# Designing a minibinder against a Prevotella lipocalin-like protein: how does each substitution change the interface?

The target is a lipocalin-like domain-containing protein from an unclassified Prevotella, and the binder is a helical minibinder of 70 residues. The chemical problem is a site with two characters. One part is greasy, with target Met128, Pro131, Phe132, Ile156 and Phe205. Around it lies a good deal of negative charge, including target Glu175, Glu179, Glu184, Glu202 and Asp203, with target Arg174 as a positive exception. A binder has to satisfy both without putting the wrong group in the wrong place.

Everything below, structures and binding effects alike, comes from computation; nothing was measured in a lab.

Target: MTIIQQLKSKFMDKRILLMVTAVAATLFSCGNKTERQAPKDSTNVVENVINKELTVFGMCGEASAMNTLQLITDSGDTLSLSVNEAKENNNVFGGYGIGDRMAVLLNDDKTEAKQVINETTLLGNWTMPDPFDGSSIVGMALKDGGIAESIDMANIVYKAWRITNGRLELTLMREGGSEEDEIEVYDIKKLDADSLVFGNDEDIFEYCRQK

Starting design: MSRRERRRRRRRRRELERRFLEGLAKAREEYREALKRSSDKAEVRRRFRQQVRLLLRHYGGKDERRRFRQ

Modelled complex:
């Protein structure tokens, strides 16, 4: 309450103000994915089309190569996708190996992957130092079947995860609050055997795989 | 939900808020000290901003998160 207002005024140091202003400017950030445009949604069946899942899920097939992902889709199609542009744009997250579970954004004619996310690489225990007590760790376990669990979190209880329109969706509940499920959606910024980084234009969270 | 459970939730929220404010105060102190001796002030500012975001995520309440998003 008063303390929040005090924090706001204490953050008005000229150089820190840029950081606070950037957070306060969420209306321009990619963090608000929808950017609201509410008028076109509630009155029209088109709302369902606008919210259509663009991600194509499947398995990495045996015909995959360094520059080509063979995606055996959940619908039963087999696609041969160039990953060259995705690699150049740093949009290949977690690589792709035969038998891996993949989440892919395609170009219009389904010949190229614009973004590749390896869901098999996402599985695991992801930890970081506790920001309050740096000698402790906190984190999340991402499990098969879209299950998520918290690792020593102070107030966050993770429940589920999935890829939605090429973004990481986390379902969680906060203890000491409403205790209703909340959904957070982030862009994956980095994913490999040891690192998971996700966030939006304002917030970046860096995790290491727990060994 | 029982009255006992509501009291436990309020106590938990107050404790989380206390940790957030304490962590923020420590981060601000460390930031000021680091500014005095660092030749790379932009990195010091970046680390401070990141620390504040982490504290908000893990300990920040609804009001704190709302204010920093504005």
């Amino acid at each position: 309450m008063t303390i929040i207002q005090q924090l706001k005024s204490k953050f008005m140091d000229k150089r820190i103000l840029l950081m606070v202003t950037a957070v306060a400017a969420t209306l321009f950030s990619c963090g608000n994915k929808t950017e609201r445009q509410a008028p076109k949604d509630s009155t029209n069946v088109v709302e369902n089309v606008i919210n259509k899942e663009l991600t194509v899920f499947g398995m990495c097939g045996e015909a995959s190569a360094m520059n080509t992902l063979q995606l055996i889709t959940d619908s039963g199609d087999t696609l041969s996708l160039s990953v060259n542009e995705a690699k150049e744009n740093n949009n290949v997250f977690g690589g792709y190996g035969i038998g891996d579970r993949m989440a892919v954004l395609l170009n219009d004619d389904k010949t190229e992957a614009k973004q590749v996310i390896n869901e098999t690489t996402l599985l695991g225990n992801w930890t970081m130092p506790d920001p309050f007590d740096g000698s402790s760790i906190v984190g999340m376990a991402l499990k098969d079947g879209g299950i998520a669990e918290s690792i020593d979190m102070a107030n966050i209880v993770y429940k589920a995860w999935r890829i939605t329109n090429g973004r990481l969706e986390l379902t969680l509940m906060r203890e000491g609050g409403s205790e209703e499920d909340e959904i957070e959606v982030y862009d994956i910024k980095k994913l490999d055997a040891d690192s998971l980084v996700f966030g939006n234009d304002e917030d970046i969270f860096e995790y290491c795989r727990q060994k | 939900m029982s009255r006992r459970e509501r009291r436990r939730r309020r106590r938990r929220r107050r404790e989380l808020e206390r940790r957030f404010l304490e962590g923020l105060a420590k981060a601000r102190e460390e930031y000021r000290e680091a500014l005095k001796r660092s030749s790379d002030k932009a990195e010091v500012r970046r680390r401070f901003r990141q620390q504040v975001r982490l504290l908000l995520r893990h300990y920040g309440g609804k009001d704190e998160r709302r204010r920093f998003r504005q």

In the starting design, helix 1 set Arg9 and Arg12 against target Glu179 and Glu175, while helix 2 placed Leu54, Leu55 and His58 on the greasy part. Each design below is compared with the reference, meaning the best design so far.

## F20M and K26R

Both substitutions fell on helix 1, where neither Phe20 nor Lys26 had a lasting contact with the target. Together, F20M and K26R appear to improve binding to the target in the model, so both were carried forward. Met20 now lay against target Ile16, and the side chain of Arg26 hydrogen-bonded to the backbone of target Phe132. The new contacts may account for the gain, though the binder also shifted in its pose and the two changes can't be separated.

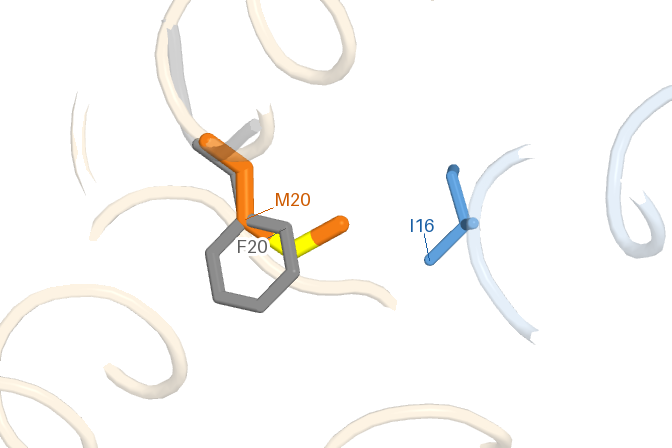
Close-up of F20M with target Ile16, the old binder laid onto the new pose; the old side chain is gray, the new one orange and the target blue. Each close-up shows one of several predicted models, with close polar atoms joined by dashes; some don't hold up in repeat predictions, and the text doesn't count them.

## Q50L and L54E

On helix 2, the side chain of Gln50 hydrogen-bonded to the backbone of target Ile204, and Leu54 sat against target Met128, Pro131 and Phe205. One would expect the Q50L and L54E variant, compared with the reference, to bind the target more weakly, so neither was kept. Leu50 only grazed Ile204. Glu54 still reached the same three residues, but a charged group is probably a poor match for such greasy neighbors.

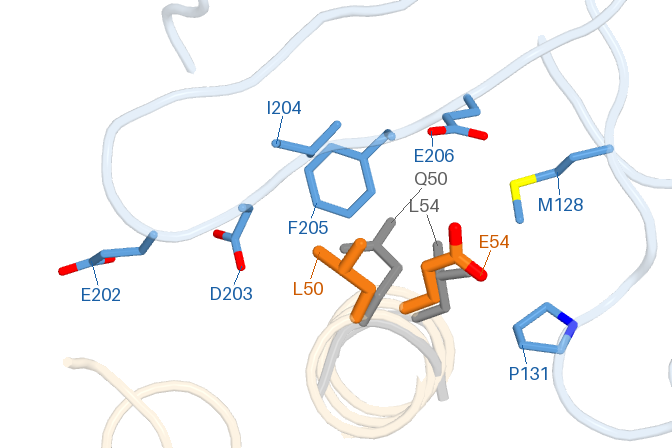
Close-up of L54E and Q50L, with target Met128, Pro131, Glu202, Asp203, Ile204, Phe205 and Glu206.

## R18A and H58F

Arg18 on helix 1 had no lasting contact with the target. His58 on helix 2 rested on target Met128, Pro131 and Met153. Variant R18A and H58F: predicted target affinity versus the reference, higher. Both became part of the reference. Phe58 kept all three contacts, and its backbone gained a hydrogen bond to target Asn155. A plausible reason is that Phe is more hydrophobic than His and suits this pocket better, although R18A came along with it.

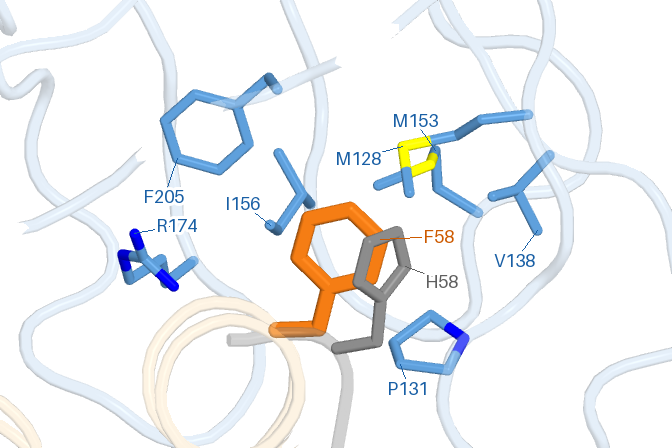
Close-up of H58F, with target Met128, Pro131, Val138, Met153, Ile156, Arg174 and Phe205.

## R13Q and R67E

Arg13 on helix 1 lay over target Gly176, and Arg67 on helix 3 touched target Val20. The predicted effect of R13Q and R67E on binding is negative, and the reference stayed as it was. Gln13 and Glu67 made only marginal contacts, and the salt bridge between binder Arg8 and target Glu179 disappeared. Removing positive charge from a binder that faces so many acids may have contributed.

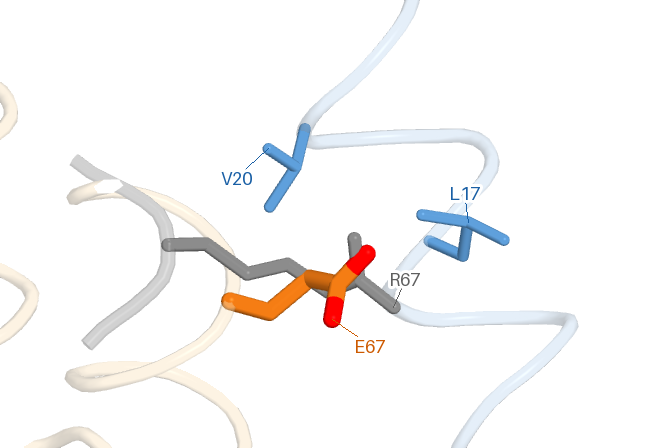
Close-up of R67E, with target Leu17 and Val20.

## R53N and F58D

Both positions are on helix 2. The side chain of Arg53 hydrogen-bonded to the backbone of target Glu202, while Phe58 filled the space by target Met128, Pro131 and Met153. With R53N and F58D applied, binding to the target is presumably much reduced, according to the model, and both were dropped. Neither new residue kept a lasting contact, and the binder settled in a different pose. A likely factor is that Asp58 puts a charge where the site is greasy.

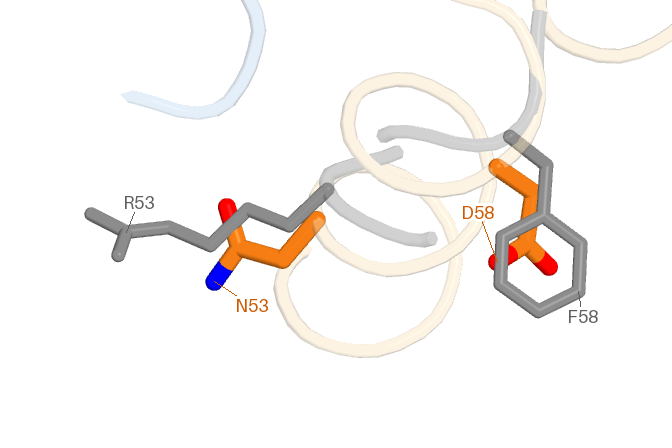
Close-up of F58D and R53N, the old binder laid onto the new pose, with no target residue close enough to be drawn.

## R9M, R26T and E64D

Arg9 on helix 1 formed a salt bridge with target Glu179 and, through its side chain, a hydrogen bond to the backbone of target Ser178. Arg26 held the backbone of target Phe132, and Glu64 on helix 3 touched target Ile16. There is reason to expect, from the prediction, that R9M, R26T and E64D make binding to the target weaker, and none was kept. Met9 hardly met Gly176 and Glu179, and the other two lost their contacts. Met cannot replace the charge of Arg beside a Glu, which may be part of the explanation.

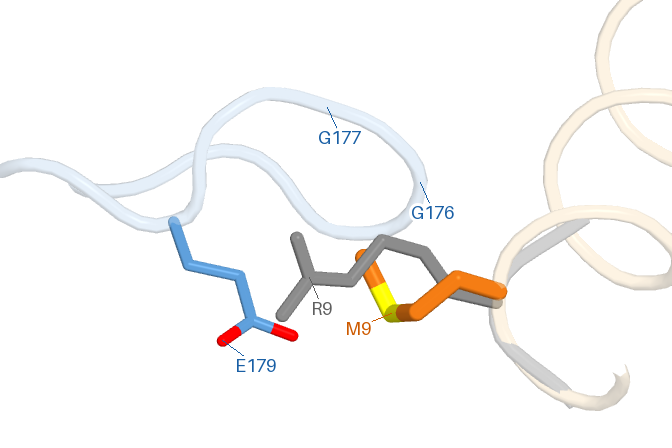
Close-up of R9M, with target Gly176, Gly177 and Glu179, the old binder laid onto the new pose.

## R19M, R53M and D63E

Arg19 on helix 1 lay against target Phe132. Arg53 hydrogen-bonded through its side chain to the backbone of target Glu202, and Asp63 touched nothing on the target. R19M, R53M and D63E together appear to improve binding to the target, again as a prediction, and all three were carried forward. Met19 stayed on Phe132, while Met53 moved onto target Asp203 and Ile204. Uncharged, flexible Met may suit these mixed surfaces, but the design doesn't show which substitution mattered.

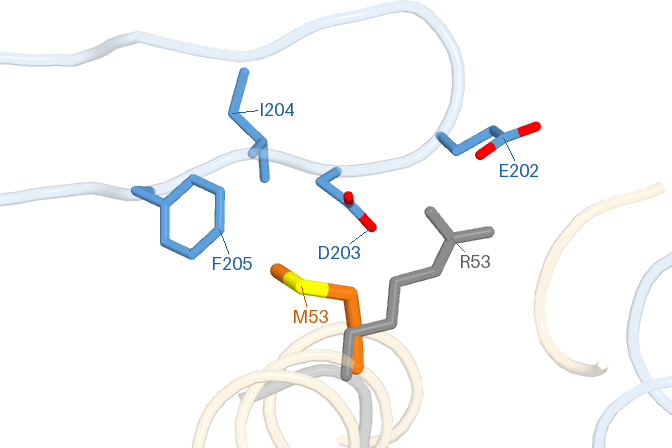
Close-up of R53M, with target Glu202, Asp203, Ile204 and Phe205, the old binder laid onto the new pose.

## F48H and F58W

Phe48 had no lasting contact with the target. Phe58 now touched target Met128, Pro131, Met153, Ile156 and Phe205. One would expect the F48H and F58W variant, compared with the reference, to bind the target about as tightly; the reference was left unchanged. Trp58 kept every contact, added target Val138 and regained the backbone hydrogen bond to Asn155. Another large aromatic seems to be tolerated here, with no predicted benefit from its extra size.

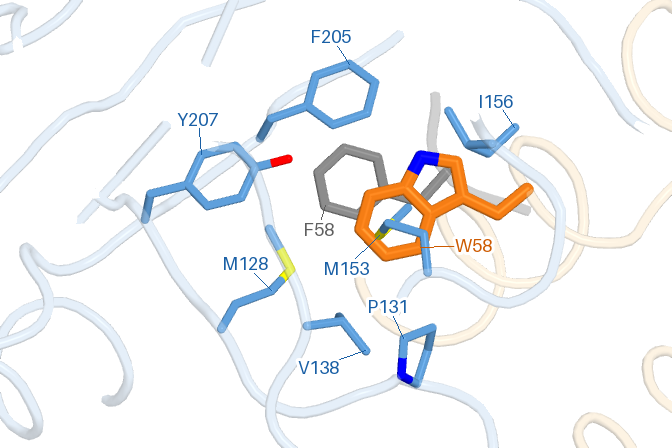
Close-up of F58W, with target Met128, Pro131, Val138, Met153, Ile156, Phe205 and Tyr207.

## M19R, M53R and F58H

This design put three earlier residues back. Met19 touched target Phe132, Met53 touched Asp203 and Ile204, and Phe58 covered the greasy patch. Variant M19R, M53R and F58H: predicted target affinity versus the reference, much lower. None was kept. Arg53 actually gained a salt bridge with target Asp203, so a tally of polar contacts would mislead. His58 lost target Ile156 and Phe205, which fits a cost for giving up hydrophobic cover.

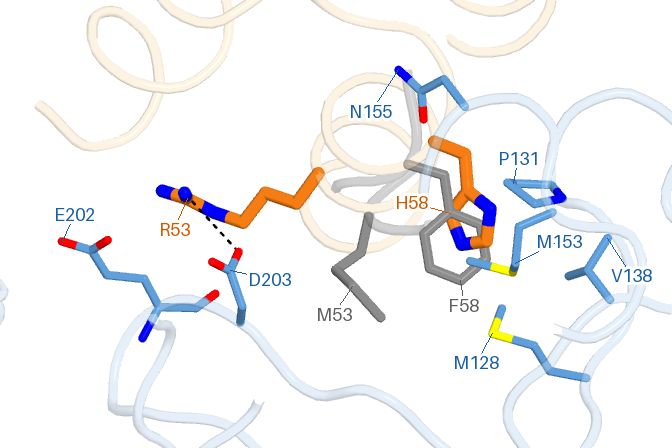
Close-up of F58H and M53R, with target Met128, Pro131, Val138, Met153, Asn155, Glu202 and Asp203.

## L16S, R26M and Q70D

Leu16 lay against target Asn155, the side chain of Arg26 hydrogen-bonded to the backbone of Phe132, and Gln70 came near target Glu202. The predicted effect of L16S, R26M and Q70D on binding is negative, so the reference stood. Ser16 hydrogen-bonded to Asn155, Met26 rested on Phe132, and Asp70 had no lasting contact. An extra negative charge near target acids is unlikely to help, but the three changes can't be told apart.

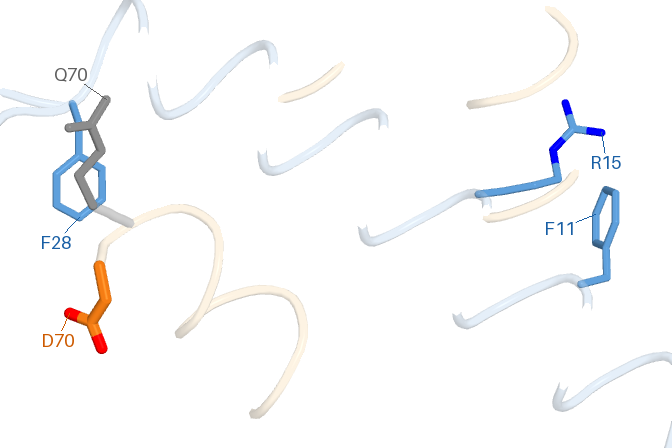
Close-up of Q70D, with target Phe11, Arg15 and Phe28.

## R13H, E22F and L55Y

Arg13 lay over target Gly176, Glu22 against target Phe132, and Leu55 on helix 2 against target Pro131. With R13H, E22F and L55Y applied, binding to the target is presumably much reduced in the model, and none was kept. Oddly, the new residues held those contacts, and His13 and Tyr55 each added a side-chain hydrogen bond to the target's backbone. The pose shifted, and Met53 lost Ile204. Perhaps the bulkier Tyr fits less well, but the contacts don't settle it.

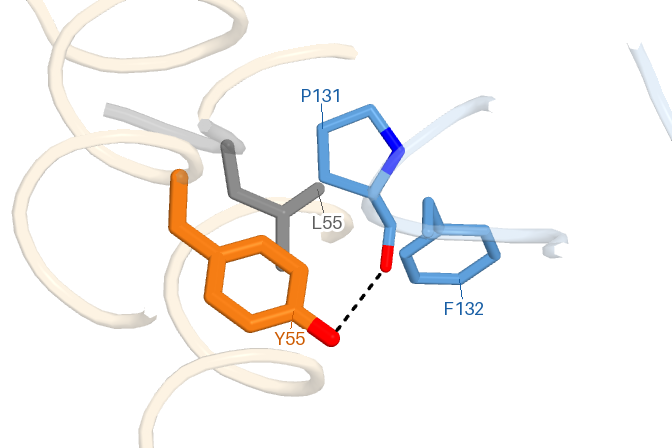
Close-up of L55Y, with target Pro131 and Phe132.

## M19A, R26F and M53L

Met19 touched target Phe132, Arg26 hydrogen-bonded to that residue's backbone, and Met53 lay on target Asp203 and Ile204. There is reason to expect, computationally, that M19A, R26F and M53L make binding to the target much weaker; the reference was unchanged. Ala19 still met Phe132, Phe26 had no lasting contact, and Leu53 only brushed Glu202 and Asp203. Leu is shorter than Met, which may explain the lost reach at position 53.

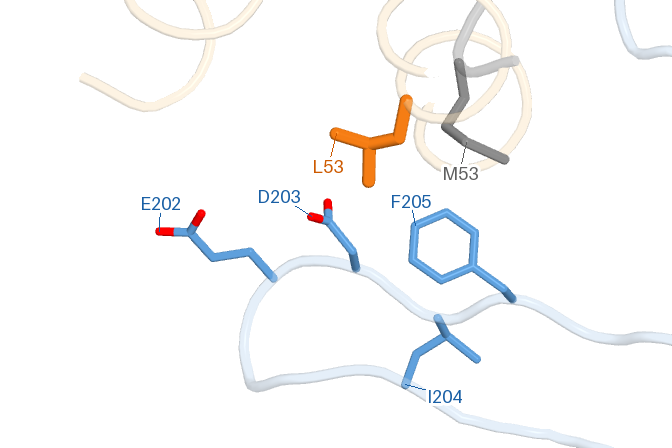
Close-up of M53L, with target Glu202, Asp203, Ile204 and Phe205.

## R57F and R69Y

Arg57 on helix 2 formed salt bridges with target Glu184 and Asp203 and a hydrogen bond to Tyr186, but sat close to the like charge of target Arg174. Arg69 paired with target Glu202. R57F and R69Y appear to have almost no effect on predicted binding to the target, and neither was carried forward. Phe57 kept Phe205 and its backbone hydrogen bond to Arg174, and Tyr69 hydrogen-bonded to Glu202 and Asp203. Hydrophobic contact and relief from Arg174 may offset the lost salt bridges.

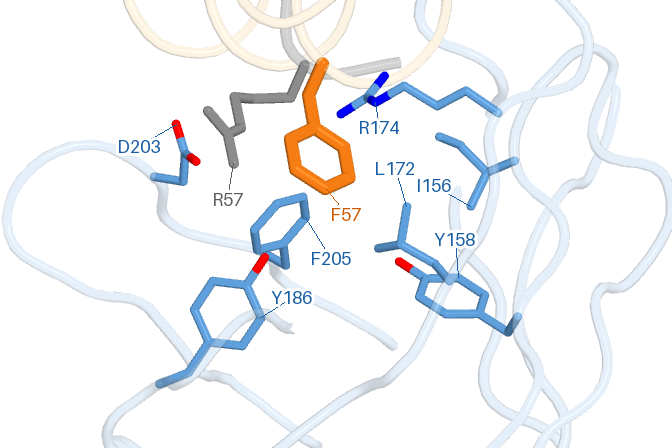
Close-up of R57F in the design with R69Y, with target Ile156, Tyr158, Leu172, Arg174, Tyr186, Asp203 and Phe205.

## E17S and R57F

R57F came back, this time with E17S; Glu17 had no lasting contact with the target, and Arg57 had the contacts just described. One would expect the E17S and R57F variant, compared with the reference, to bind the target about as tightly, and the reference remained. Ser17 touched nothing either, and Phe57 again kept Phe205. This supports the same inferred trade of charge for hydrophobic contact at position 57.

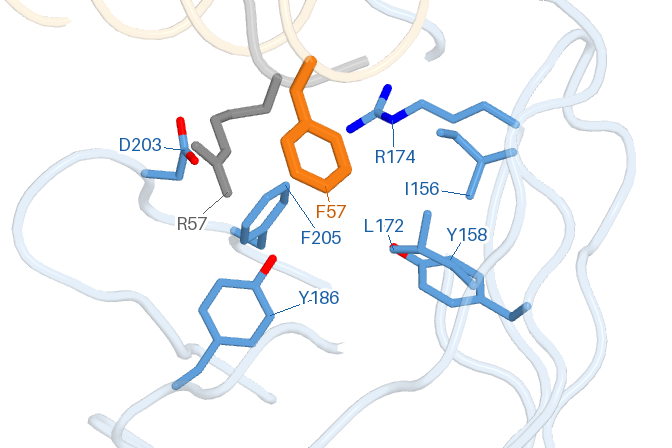
Close-up of R57F in the design with E17S, with target Ile156, Tyr158, Leu172, Arg174, Tyr186, Asp203 and Phe205.

## Q51M and F68Y

The side chain of Gln51 on helix 2 hydrogen-bonded to the backbone of target Pro131, and Phe68 on helix 3 came only marginally near target Glu202. Variant Q51M and F68Y: predicted target affinity versus the reference, similar. Neither was kept. Met51 lay against Pro131 instead, and Tyr68 stayed marginal. Hydrophobic contact with Pro131 may make up for the missing hydrogen bond.

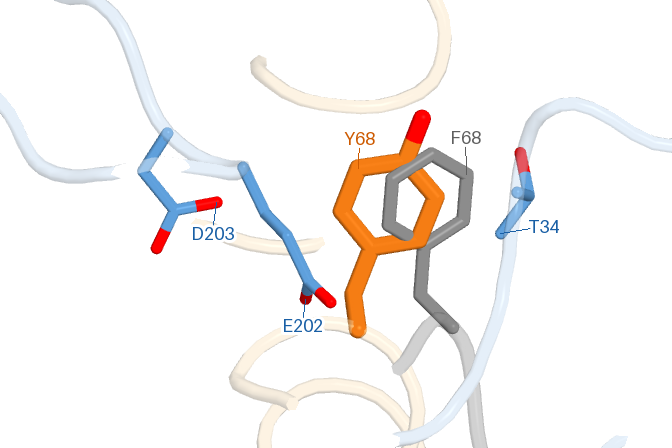
Close-up of F68Y, with target Thr34, Glu202 and Asp203, the old binder laid onto the new pose.

## The final design

The best design overall is the one that introduced R19M, R53M and D63E, on top of F20M, K26R, R18A and H58F. It is predicted to bind far better than the starting design.

Final design: MSRRERRRRRRRRRELEAMMLEGLARAREEYREALKRSSDKAEVRRRFRQQVMLLLRFYGGKEERRRFRQ

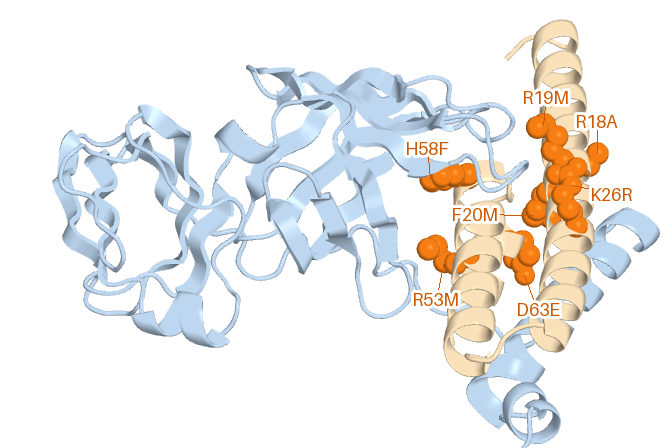
The whole final complex, with the target pale blue, the binder pale orange and the side chains that differ from the start as orange spheres.

## What this target wants from a binder

The predictions favor a large aromatic at position 58, over target Met128, Pro131 and Met153. Phe and Trp scored alike there, while designs with His or Asp did worse, always alongside other changes. Leu54 and Leu55 belong to the same greasy contact, and designs with Glu54 or Tyr55 were predicted weaker.

At position 53, Met is the favored choice, near target Asp203 and Ile204; designs with Arg, Asn or Leu fell well behind, though never with that change alone. Met19 is favored with similar doubt.

On helix 1, the predictions favor keeping Arg9 and Arg13 by target Glu179 and Gly176, and Arg26 by the backbone of Phe132. Arg12, which pairs with target Glu175, was never varied. Position 57 is more forgiving, since Arg and Phe came out about even.

What to avoid, as far as the predictions go, is negative charge on the greasy patch, and trading away hydrophobic cover for one more salt bridge.